# Side-chain swaps in a nanobody against ribosomal protein bL21

The target is the bacterial large ribosomal subunit protein bL21.

Target sequence: MYAVIQNGGKQYRVAPGDVIRVEKLEAAEGQTVDLNPVLMVSDDQGARVGNPVLAGASVTAKVKSHGRADKIKIFKMRRRKHYRKTQGHRQYYTELEITGIK

Starting nanobody, numbered sequentially along the chain: EVQLVESGGGLVQPGGSLRLSCAASGSISGAFLGAWYRQAPGKGRELVAGIFTDGFAIYADSVKGRFTISRDNAKNTLYLQMNSLRPEDTAVYYCAFIVLSEERGGLLFYWGQGTLVTVSS

The predicted pose of the binder on its target:
């Protein structure tokens, strides 16, 4: 059993228990969220594919953590204003555990 | 624009085999899923088999073990090998290439015109 969801221009083929990183969500750690849109679901009843999306399906996940993939050097140069301006690229993410597909 | 041309349909006896082909013209850039659907008289169109670009294949339970989907990305061609055919497999079979569309916020289907498969004595 699995689903395919789209988030932030990326597609994730997920099953219950999988852990994925997505673009940061505002939900708190431990909170359950619904992931959308769902593009398809495959289960023991067969596969359903959306056109354009599968509106009747839902994928639930639990927020495990939030993080940032950033460049470490920029913190040590914080006292120099010029270097703070060059700290531009941020990759904030939310780590989710898939809890259910229906 | 993408055009899909199915071939390989026809009349076959129960237990027989057919191989369907679907040739795509034009660019199928970003194809998410190549698929075969079928529609029997008086029924809705249902997914028979699909194959992702990485080769992962999915099948309806009713055809699992009897049908095999395959894909030749170099030729933009999708195949369905149908073995051990049964009368309930009688339907119009449609090829689809399914792509991700930023404009639609989801999947966009390109459909073929269909090829009839009849399984009868």
């Amino acid at each position: 059993m699995y689903a395919v969801i789209q988030n932030g221009g990326k597609q994730y083929r997920v099953a219950p228990g999988d852990v994925i990183r997505v673009e940061k969500l505002e939900a708190a750690e431990g909170q359950t969220v619904d992931l959308n849109p769902v593009l398809m679901v495959s289960d023991d009843q067969g596969a359903r594919v959306g056109n354009p999306v599968l509106a009747g399906a839902s994928v639930t996940a639990k927020v495990k953590s939030h993080g940032r993939a950033d460049k470490i050097k920029i913190f040590k140069m914080r006292r120099r204003k010029h270097y703070r301006k060059t700290q531009g690229h941020r990759q904030y993410y939310t780590e989710l555990e898939i809890t259910g597909i229906k | 624009e993408v055009q899909l041309v199915e071939s390989g349909g026809g009349l076959v006896q129960p237990g027989g085999s057919l191989r369907l082909s679907c040739a795509a013209s034009g660019s199928i850039s970003g194809a998410f899923l190549g698929a075969w659907y079928r529609q029997a008289p008086g029924k809705g169109r249902e997914l028979v088999a699909g194959i992702f670009t990485d080769g992962f294949a999915i099948y309806a339970d009713s055809v699992k073990g009897r049908f095999t989907i395959s894909r030749d990305n170099a030729k933009n061609t999708l195949y369905l090998q149908m073995n051990s055919l049964r009368p309930e497999d009688t339907a119009v079979y449609y090829c689809a290439f399914i792509v991700l569309s930023e404009e639609r916020g989801g999947l966009l289907f390109y459909w073929g015109q269909g090829t009839l498969v009849t399984v009868s004595s």

All structures and binding outcomes here are computed predictions, not measurements.

## Leucine in place of Phe56, threonine in place of Ile98

The binder's Phe56 rests against target Tyr2 and Arg13, while its Ile98 grazes target Val49. What happens when they become leucine and threonine?

This design is expected to be a much weaker binder than the start, which remains the reference, the best design so far. No reliable pose emerges. Losing the aromatic ring may matter, but either swap could be responsible.

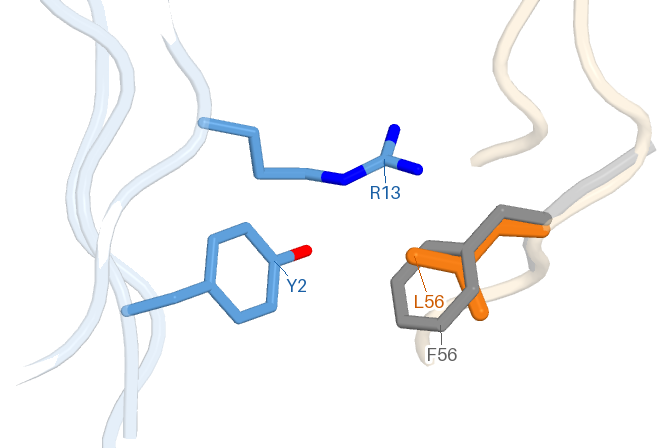
Leucine (orange) in place of Phe56 (gray), overlaid on the earlier pose beside target Tyr2 and Arg13 (blue). Dashes in these pictures mark polar contacts in a single prediction; the text follows the consensus of the predictions, so the two can differ.

## Glutamate in place of Leu108

Leu108, in the binder's CDR3 loop, makes no lasting target contact. Does glutamate there make a difference?

A stronger binder is expected, and Glu108 enters the reference. Glutamate makes no lasting contact either, so the contacts leave the gain unexplained.

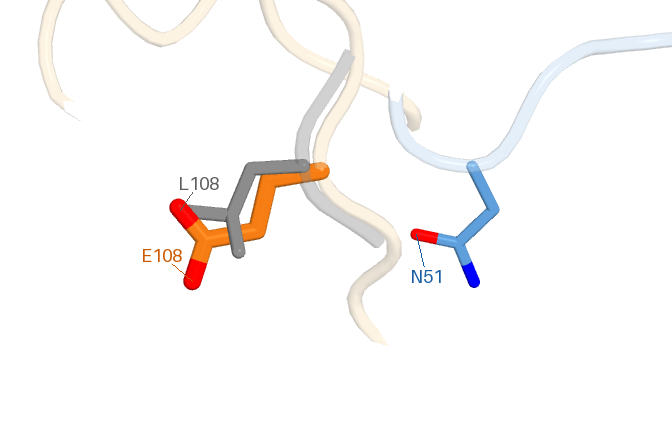
Glutamate in place of Leu108, with target Asn51.

## Glutamine in place of Arg104, tyrosine in place of Glu108

Arg104 hydrogen-bonds to target Asn51 and lies against it and Pro52, while Glu108 has no steady partner. How do glutamine and tyrosine compare?

The pair is expected to give a weaker binder and is dropped. Gln104 only brushes target Pro52, Tyr108 finds no partner, and binder Leu107 loses target Gly50. The missing hydrogen bond may contribute, but so may giving up the helpful Glu108.

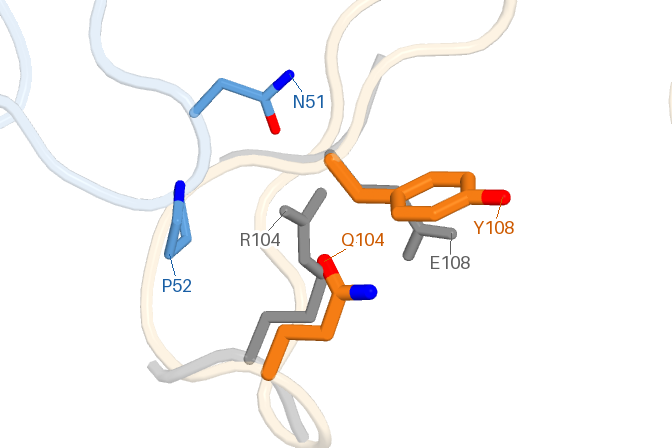
Glutamine in place of Arg104 and tyrosine in place of Glu108, with target Asn51 and Pro52.

## Aspartate in place of Ile58, glycine in place of Arg104

Ile58, in CDR2, leans on target Tyr2, and Arg104 holds target Asn51 and Pro52. What follows from aspartate and glycine there?

The result is expected to be a much stronger binder and becomes the reference. Asp58 stays against target Tyr2 and hydrogen-bonds to it and Ser42, while Gly104 merely skims target Gln6. Binder Leu33, Phe52 and Ile98 gain contacts with target Met40, Tyr2 and Val49, respectively.

A carboxylate suits the hydroxyls of tyrosine and serine, making Asp58 a plausible contributor, though its effect is not isolated. Arginine's hydrogen bond appears dispensable here.

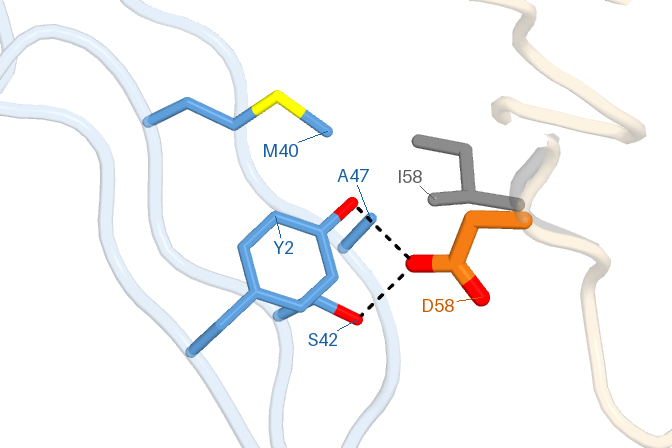
Aspartate in place of Ile58, with target Tyr2, Met40, Ser42 and Ala47.

## Arginine in place of Val99, proline in place of Gly105

Val99 has no steady target contact, and Gly105 grazes target Pro52 and Val53. How does CDR3 respond to arginine and proline?

This design is expected to be a stronger binder, and both swaps carry forward. Arg99 has no steady partner, and Pro105 lightly touches target Gln6, Pro37, Pro52 and Val53. Binder Leu100 gains target Gln6 and Lys10, and the Gly106 backbone hydrogen-bonds to that Gln6. Binder Leu33 and Phe52 lose their packing against target Met40, as does Ile98 against target Val49.

Proline restricts the backbone and may settle the loop in a useful shape, though arginine could also contribute.

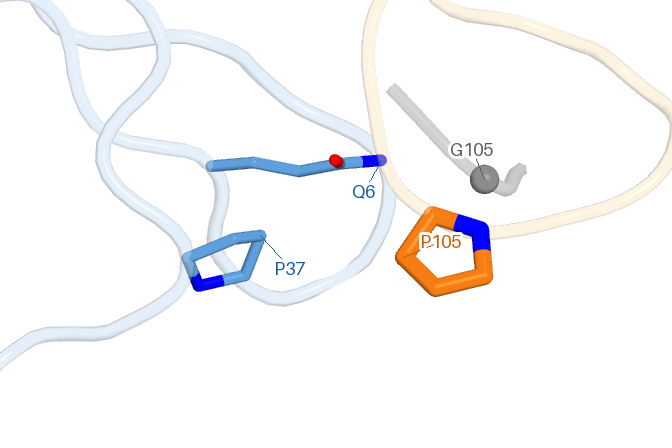
Proline in place of Gly105, with target Gln6 and Pro37.

## Phenylalanine in place of Leu33, tyrosine in place of Asp54

Leu33 just reaches target Met40, and Asp54 forms a salt bridge with target Arg13. What if both become aromatic?

A much weaker binder is expected, so the reference stands. Phe33 settles against target Met40, but Tyr54 has no lasting contact. Neutral tyrosine cannot replace the charge pairing, a loss that probably outweighs any added packing.

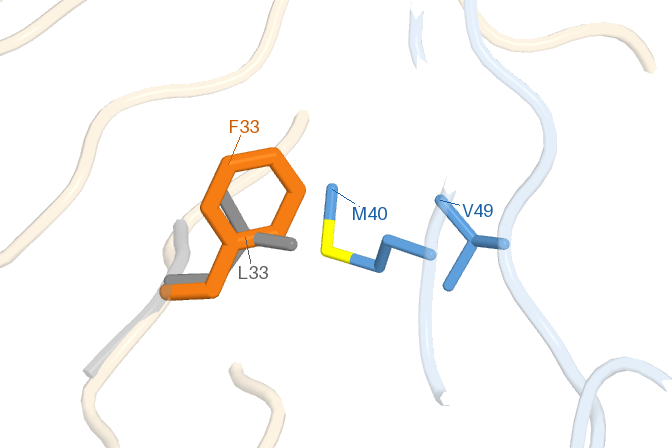
Phenylalanine in place of Leu33, with target Met40 and Val49.

## Serine in place of Phe32, tyrosine in place of Phe56

Phe32, in CDR1, covers target Val4 and Gln11, and Phe56 meets target Tyr2 and Arg13. How do serine and tyrosine fare?

They are expected to make a much weaker binder, and neither is kept. The model finds no dependable pose. Serine removes a hydrophobic ring whereas tyrosine preserves one, so position 32 is the likelier cause.

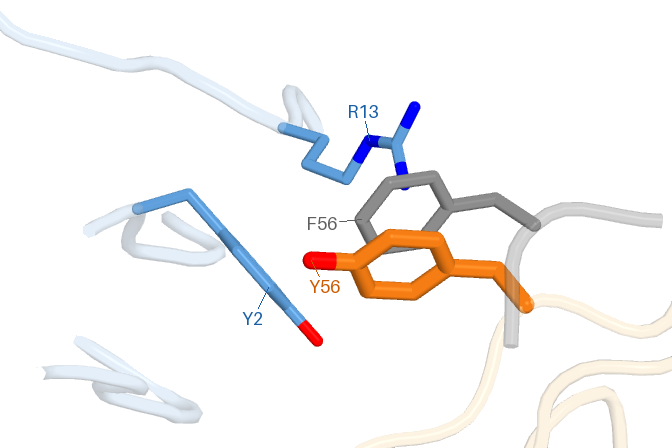
Tyrosine in place of Phe56, with target Tyr2 and Arg13.

## Serine in place of Phe109

Phe109 lies against target Asn51. What does a small, polar serine do beside this polar partner?

The design is expected to be a weaker binder and is set aside. Ser109 makes no steady contact, probably because it is too short to reach the surface the ring covers.

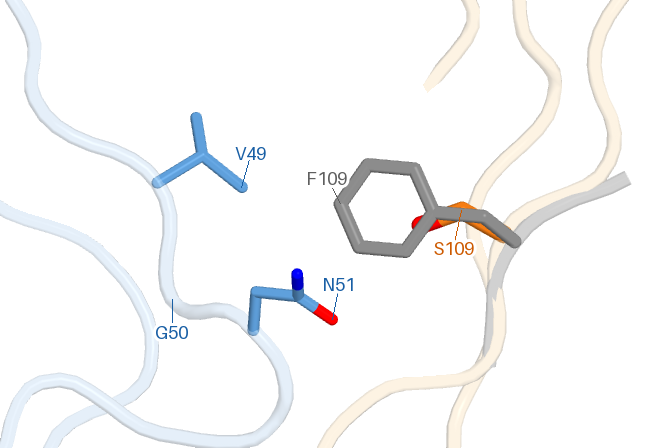
Serine in place of Phe109, with target Val49, Gly50 and Asn51.

## Alanine in place of Gly106, tyrosine in place of Phe109

The Gly106 backbone hydrogen-bonds to target Gln6, and Phe109 touches target Asn51. What comes of adding a methyl and a hydroxyl, respectively?

The expectation is a weaker binder, leaving the reference unchanged. Tyr109 keeps its contact and hydrogen-bonds to the backbone of target Gly50, but Ala106 loses the bond to Gln6 and only brushes target Pro52 and Val53. Binder Leu100 leaves target Lys10, while packing is gained at target Leu39, Met40 and Val49. The loop may need a backbone shape that glycine adopts most easily.

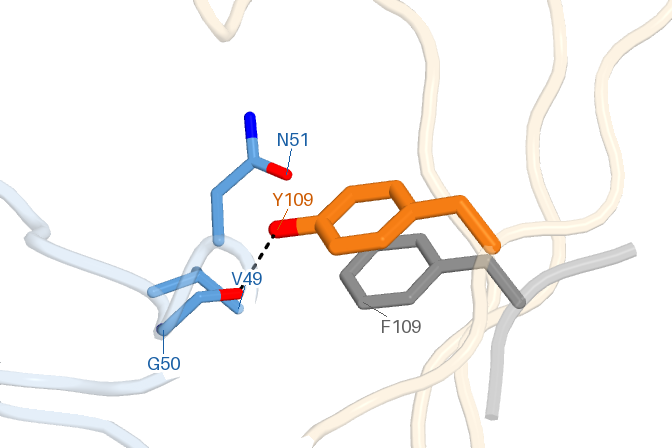
Tyrosine in place of Phe109, with target Val49, Gly50 and Asn51.

## Leucine in place of Phe52, alanine in place of Leu107

Phe52 contacts target Tyr2, Val4 and Arg13. Leu107 rests on target Leu39 and shares a backbone hydrogen bond with target Pro52. What do smaller hydrophobic residues do here?

This design is expected to be a much weaker binder and is discarded. It has no trustworthy pose, but both swaps plausibly leave gaps in the packing.

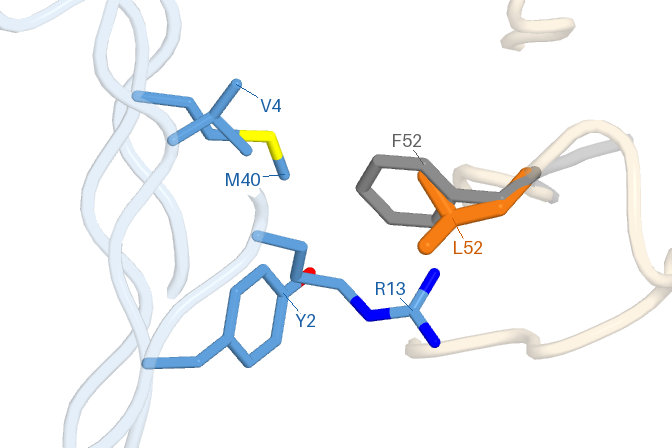
Leucine in place of Phe52, overlaid on the earlier pose with target Tyr2, Val4, Arg13 and Met40.

## Serine in place of both Phe52 and Phe56

Both rings lie against target Tyr2 and Arg13, and Phe52 also reaches target Val4. What is the effect of serine at each?

A much weaker binder is expected, and the reference holds. The complex cannot be modelled with confidence. Serines probably cannot replace the broad faces that rings offer to tyrosine and to arginine's flat guanidinium group.

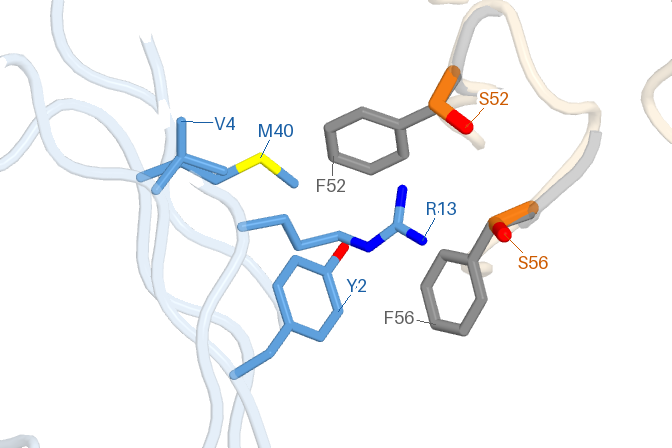
Serines in place of Phe52 and Phe56, overlaid on the earlier pose with target Tyr2, Val4, Arg13 and Met40.

## Arginine in place of Phe52, leucine in place of Asp54

Phe52 sits against target Tyr2, Val4 and Arg13, and Asp54 pairs with that arginine. How does CDR2 fare with arginine and leucine instead?

The swaps are expected to yield a much weaker binder and are not retained. No convincing pose is found. Removing a negative charge and adding a positive one may repel target Arg13.

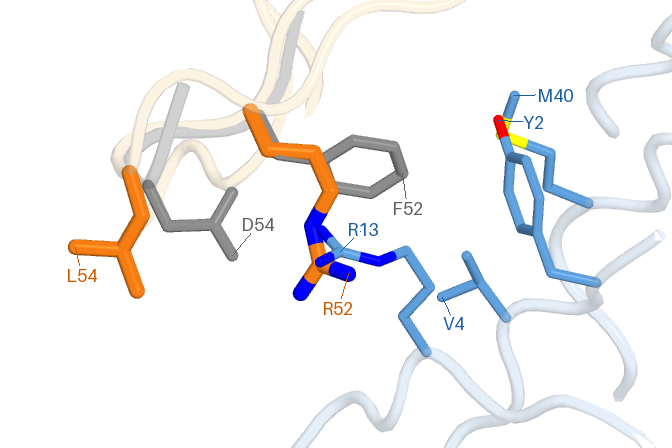
Arginine in place of Phe52 and leucine in place of Asp54, overlaid on the earlier pose with target Tyr2, Val4, Arg13 and Met40.

## Leucine in place of Phe32, glycine in place of Phe52

Phe32 touches target Val4 and Gln11, and Phe52 touches target Tyr2, Val4 and Arg13. What changes with leucine and glycine?

The design is expected to be a much weaker binder, so both rings stay. Its placement is uncertain, but stripping hydrophobic cover from target Val4 is a plausible cost.

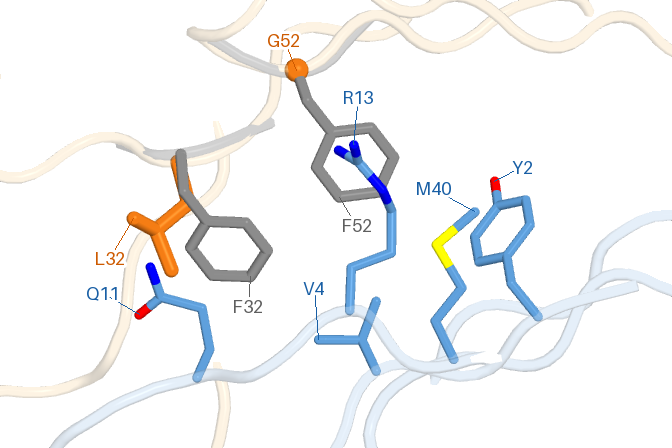
Leucine in place of Phe32 and glycine in place of Phe52, overlaid on the earlier pose with target Tyr2, Val4, Gln11 and Arg13.

## Isoleucine in place of Asp58, histidine in place of Phe109

Asp58 hydrogen-bonds to target Tyr2 and Ser42, and Phe109 meets target Asn51. Where do isoleucine and histidine leave the design?

It is expected to be a much weaker binder and goes no further. Ile58 still touches target Tyr2 and His109 target Asn51, and packing is gained at target Met40 and Gly50. Aspartate's hydrogen bonds are gone, however, which again suggests that they matter, although histidine may share the blame.

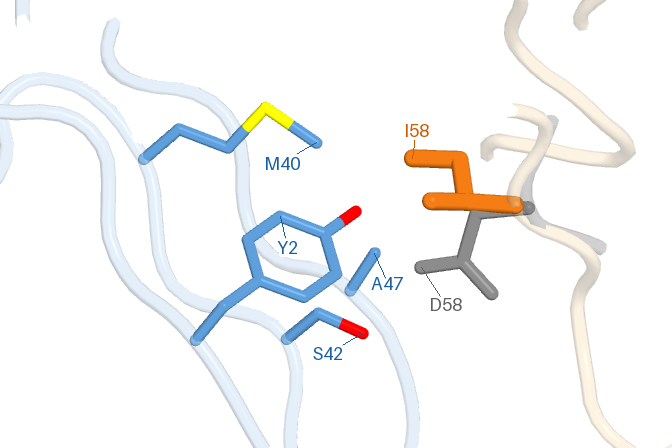
Isoleucine in place of Asp58, with target Tyr2, Met40, Ser42 and Ala47.

## Arginine in place of Phe32, tyrosine in place of Leu100

Phe32 covers target Val4 and Gln11, while Leu100 lies along target Gln6, Lys10 and Gln11. How do the more polar arginine and tyrosine compare?

A much weaker binder is expected, and neither swap is adopted. With no reliable pose, the cause is uncertain: a charge may sit poorly against valine, or tyrosine may crowd leucine's site.

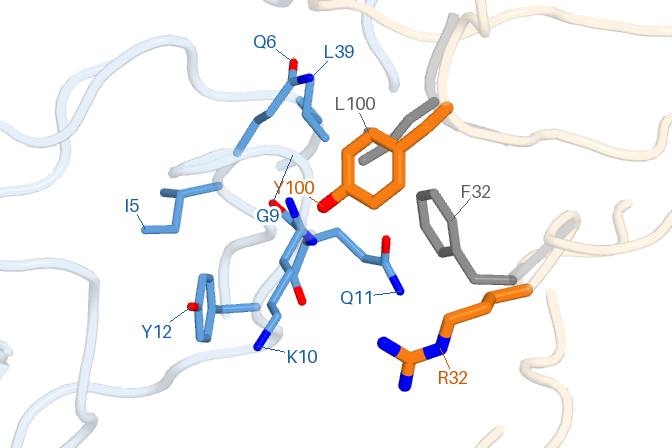
Arginine in place of Phe32 and tyrosine in place of Leu100, overlaid on the earlier pose with target residues including Gln6, Lys10, Gln11 and Leu39.

## Tyrosine in place of Phe56, arginine in place of Gly106

Phe56 contacts target Tyr2 and Arg13, and the Gly106 backbone bonds to target Gln6. What do tyrosine and arginine bring?

Together they are expected to make a much weaker binder, so the reference remains. Tyr56 keeps the ring's contacts, while Arg106 loses the Gln6 bond and leans on target Pro52. Binder Phe32 loses target Val4 and Gln11, and Leu100 loses target Lys10, despite new packing at target Pro37, Leu39 and Met40. As with alanine, a side chain at 106 may shift the loop, though neither design isolates this.

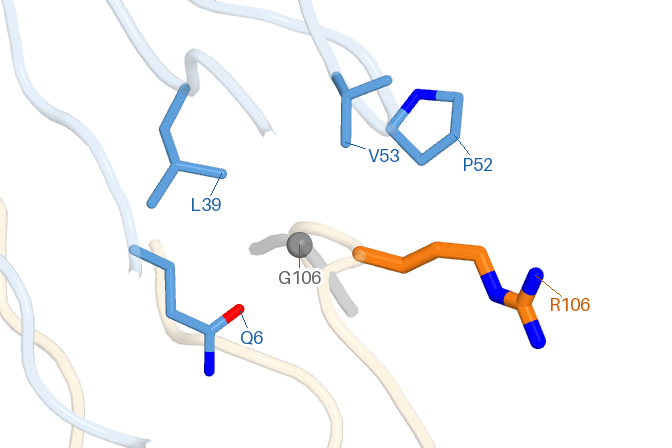
Arginine in place of Gly106, with target Gln6, Leu39, Pro52 and Val53.

## Leucine in place of Gly34

Gly34, in CDR1, has no lasting target contact. Does leucine there make a difference?

The design is expected to be about as strong a binder as the reference, which is kept. Leu34 has no steady partner either. Binder Phe32 gains target Leu39, and Leu33 and Phe52 gain target Met40, while Leu100 loses target Gln6 and Lys10. These shifts may cancel out.

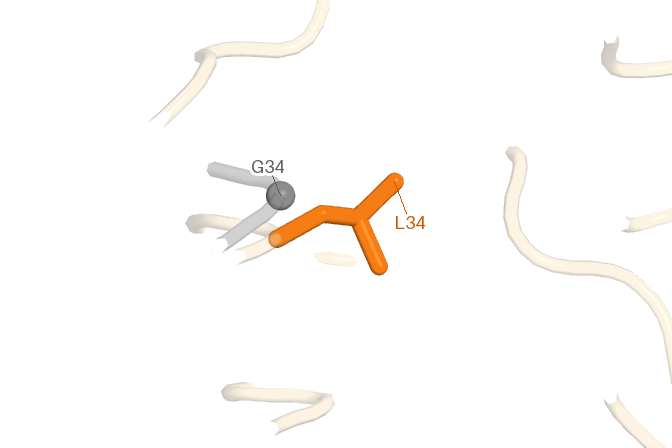
Leucine in place of Gly34, with no target residue near enough to draw.

## The resulting nanobody and what the target wants

The best design carries aspartate in place of Ile58, arginine in place of Val99, glycine in place of Arg104, proline in place of Gly105 and glutamate in place of Leu108. It is expected to be a much stronger binder than the start, and its interface is modelled with confidence.

Final sequence: EVQLVESGGGLVQPGGSLRLSCAASGSISGAFLGAWYRQAPGKGRELVAGIFTDGFADYADSVKGRFTISRDNAKNTLYLQMNSLRPEDTAVYYCAFIRLSEEGPGLEFYWGQGTLVTVSS

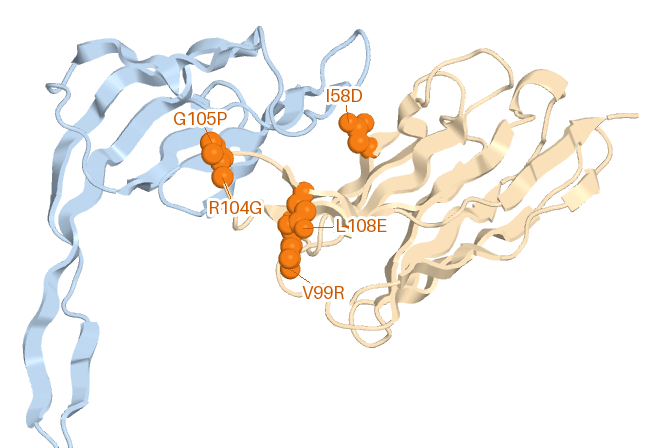
The final complex, with the target pale blue, the binder pale orange and side chains that differ from the start as orange spheres.

The predictions favor phenylalanines at binder positions 32, 52 and 56, covering target Tyr2, Val4, Gln11 and Arg13. Beside these they favor aspartates, at 54 to pair with target Arg13 and at 58 to hydrogen-bond with target Tyr2 and Ser42.

In CDR3, they favor Leu100 along target Gln6, Lys10 and Gln11, Gly106 bonding through its backbone to target Gln6, Leu107 against target Leu39 with a backbone bond to target Pro52, and Phe109 against target Asn51. Glu108, and Arg99 together with Pro105, are favored despite little direct contact.

They disfavor shrinking the interface rings or replacing them with charges, removing either aspartate, and adding a side chain at 106, although most of this evidence comes from paired swaps.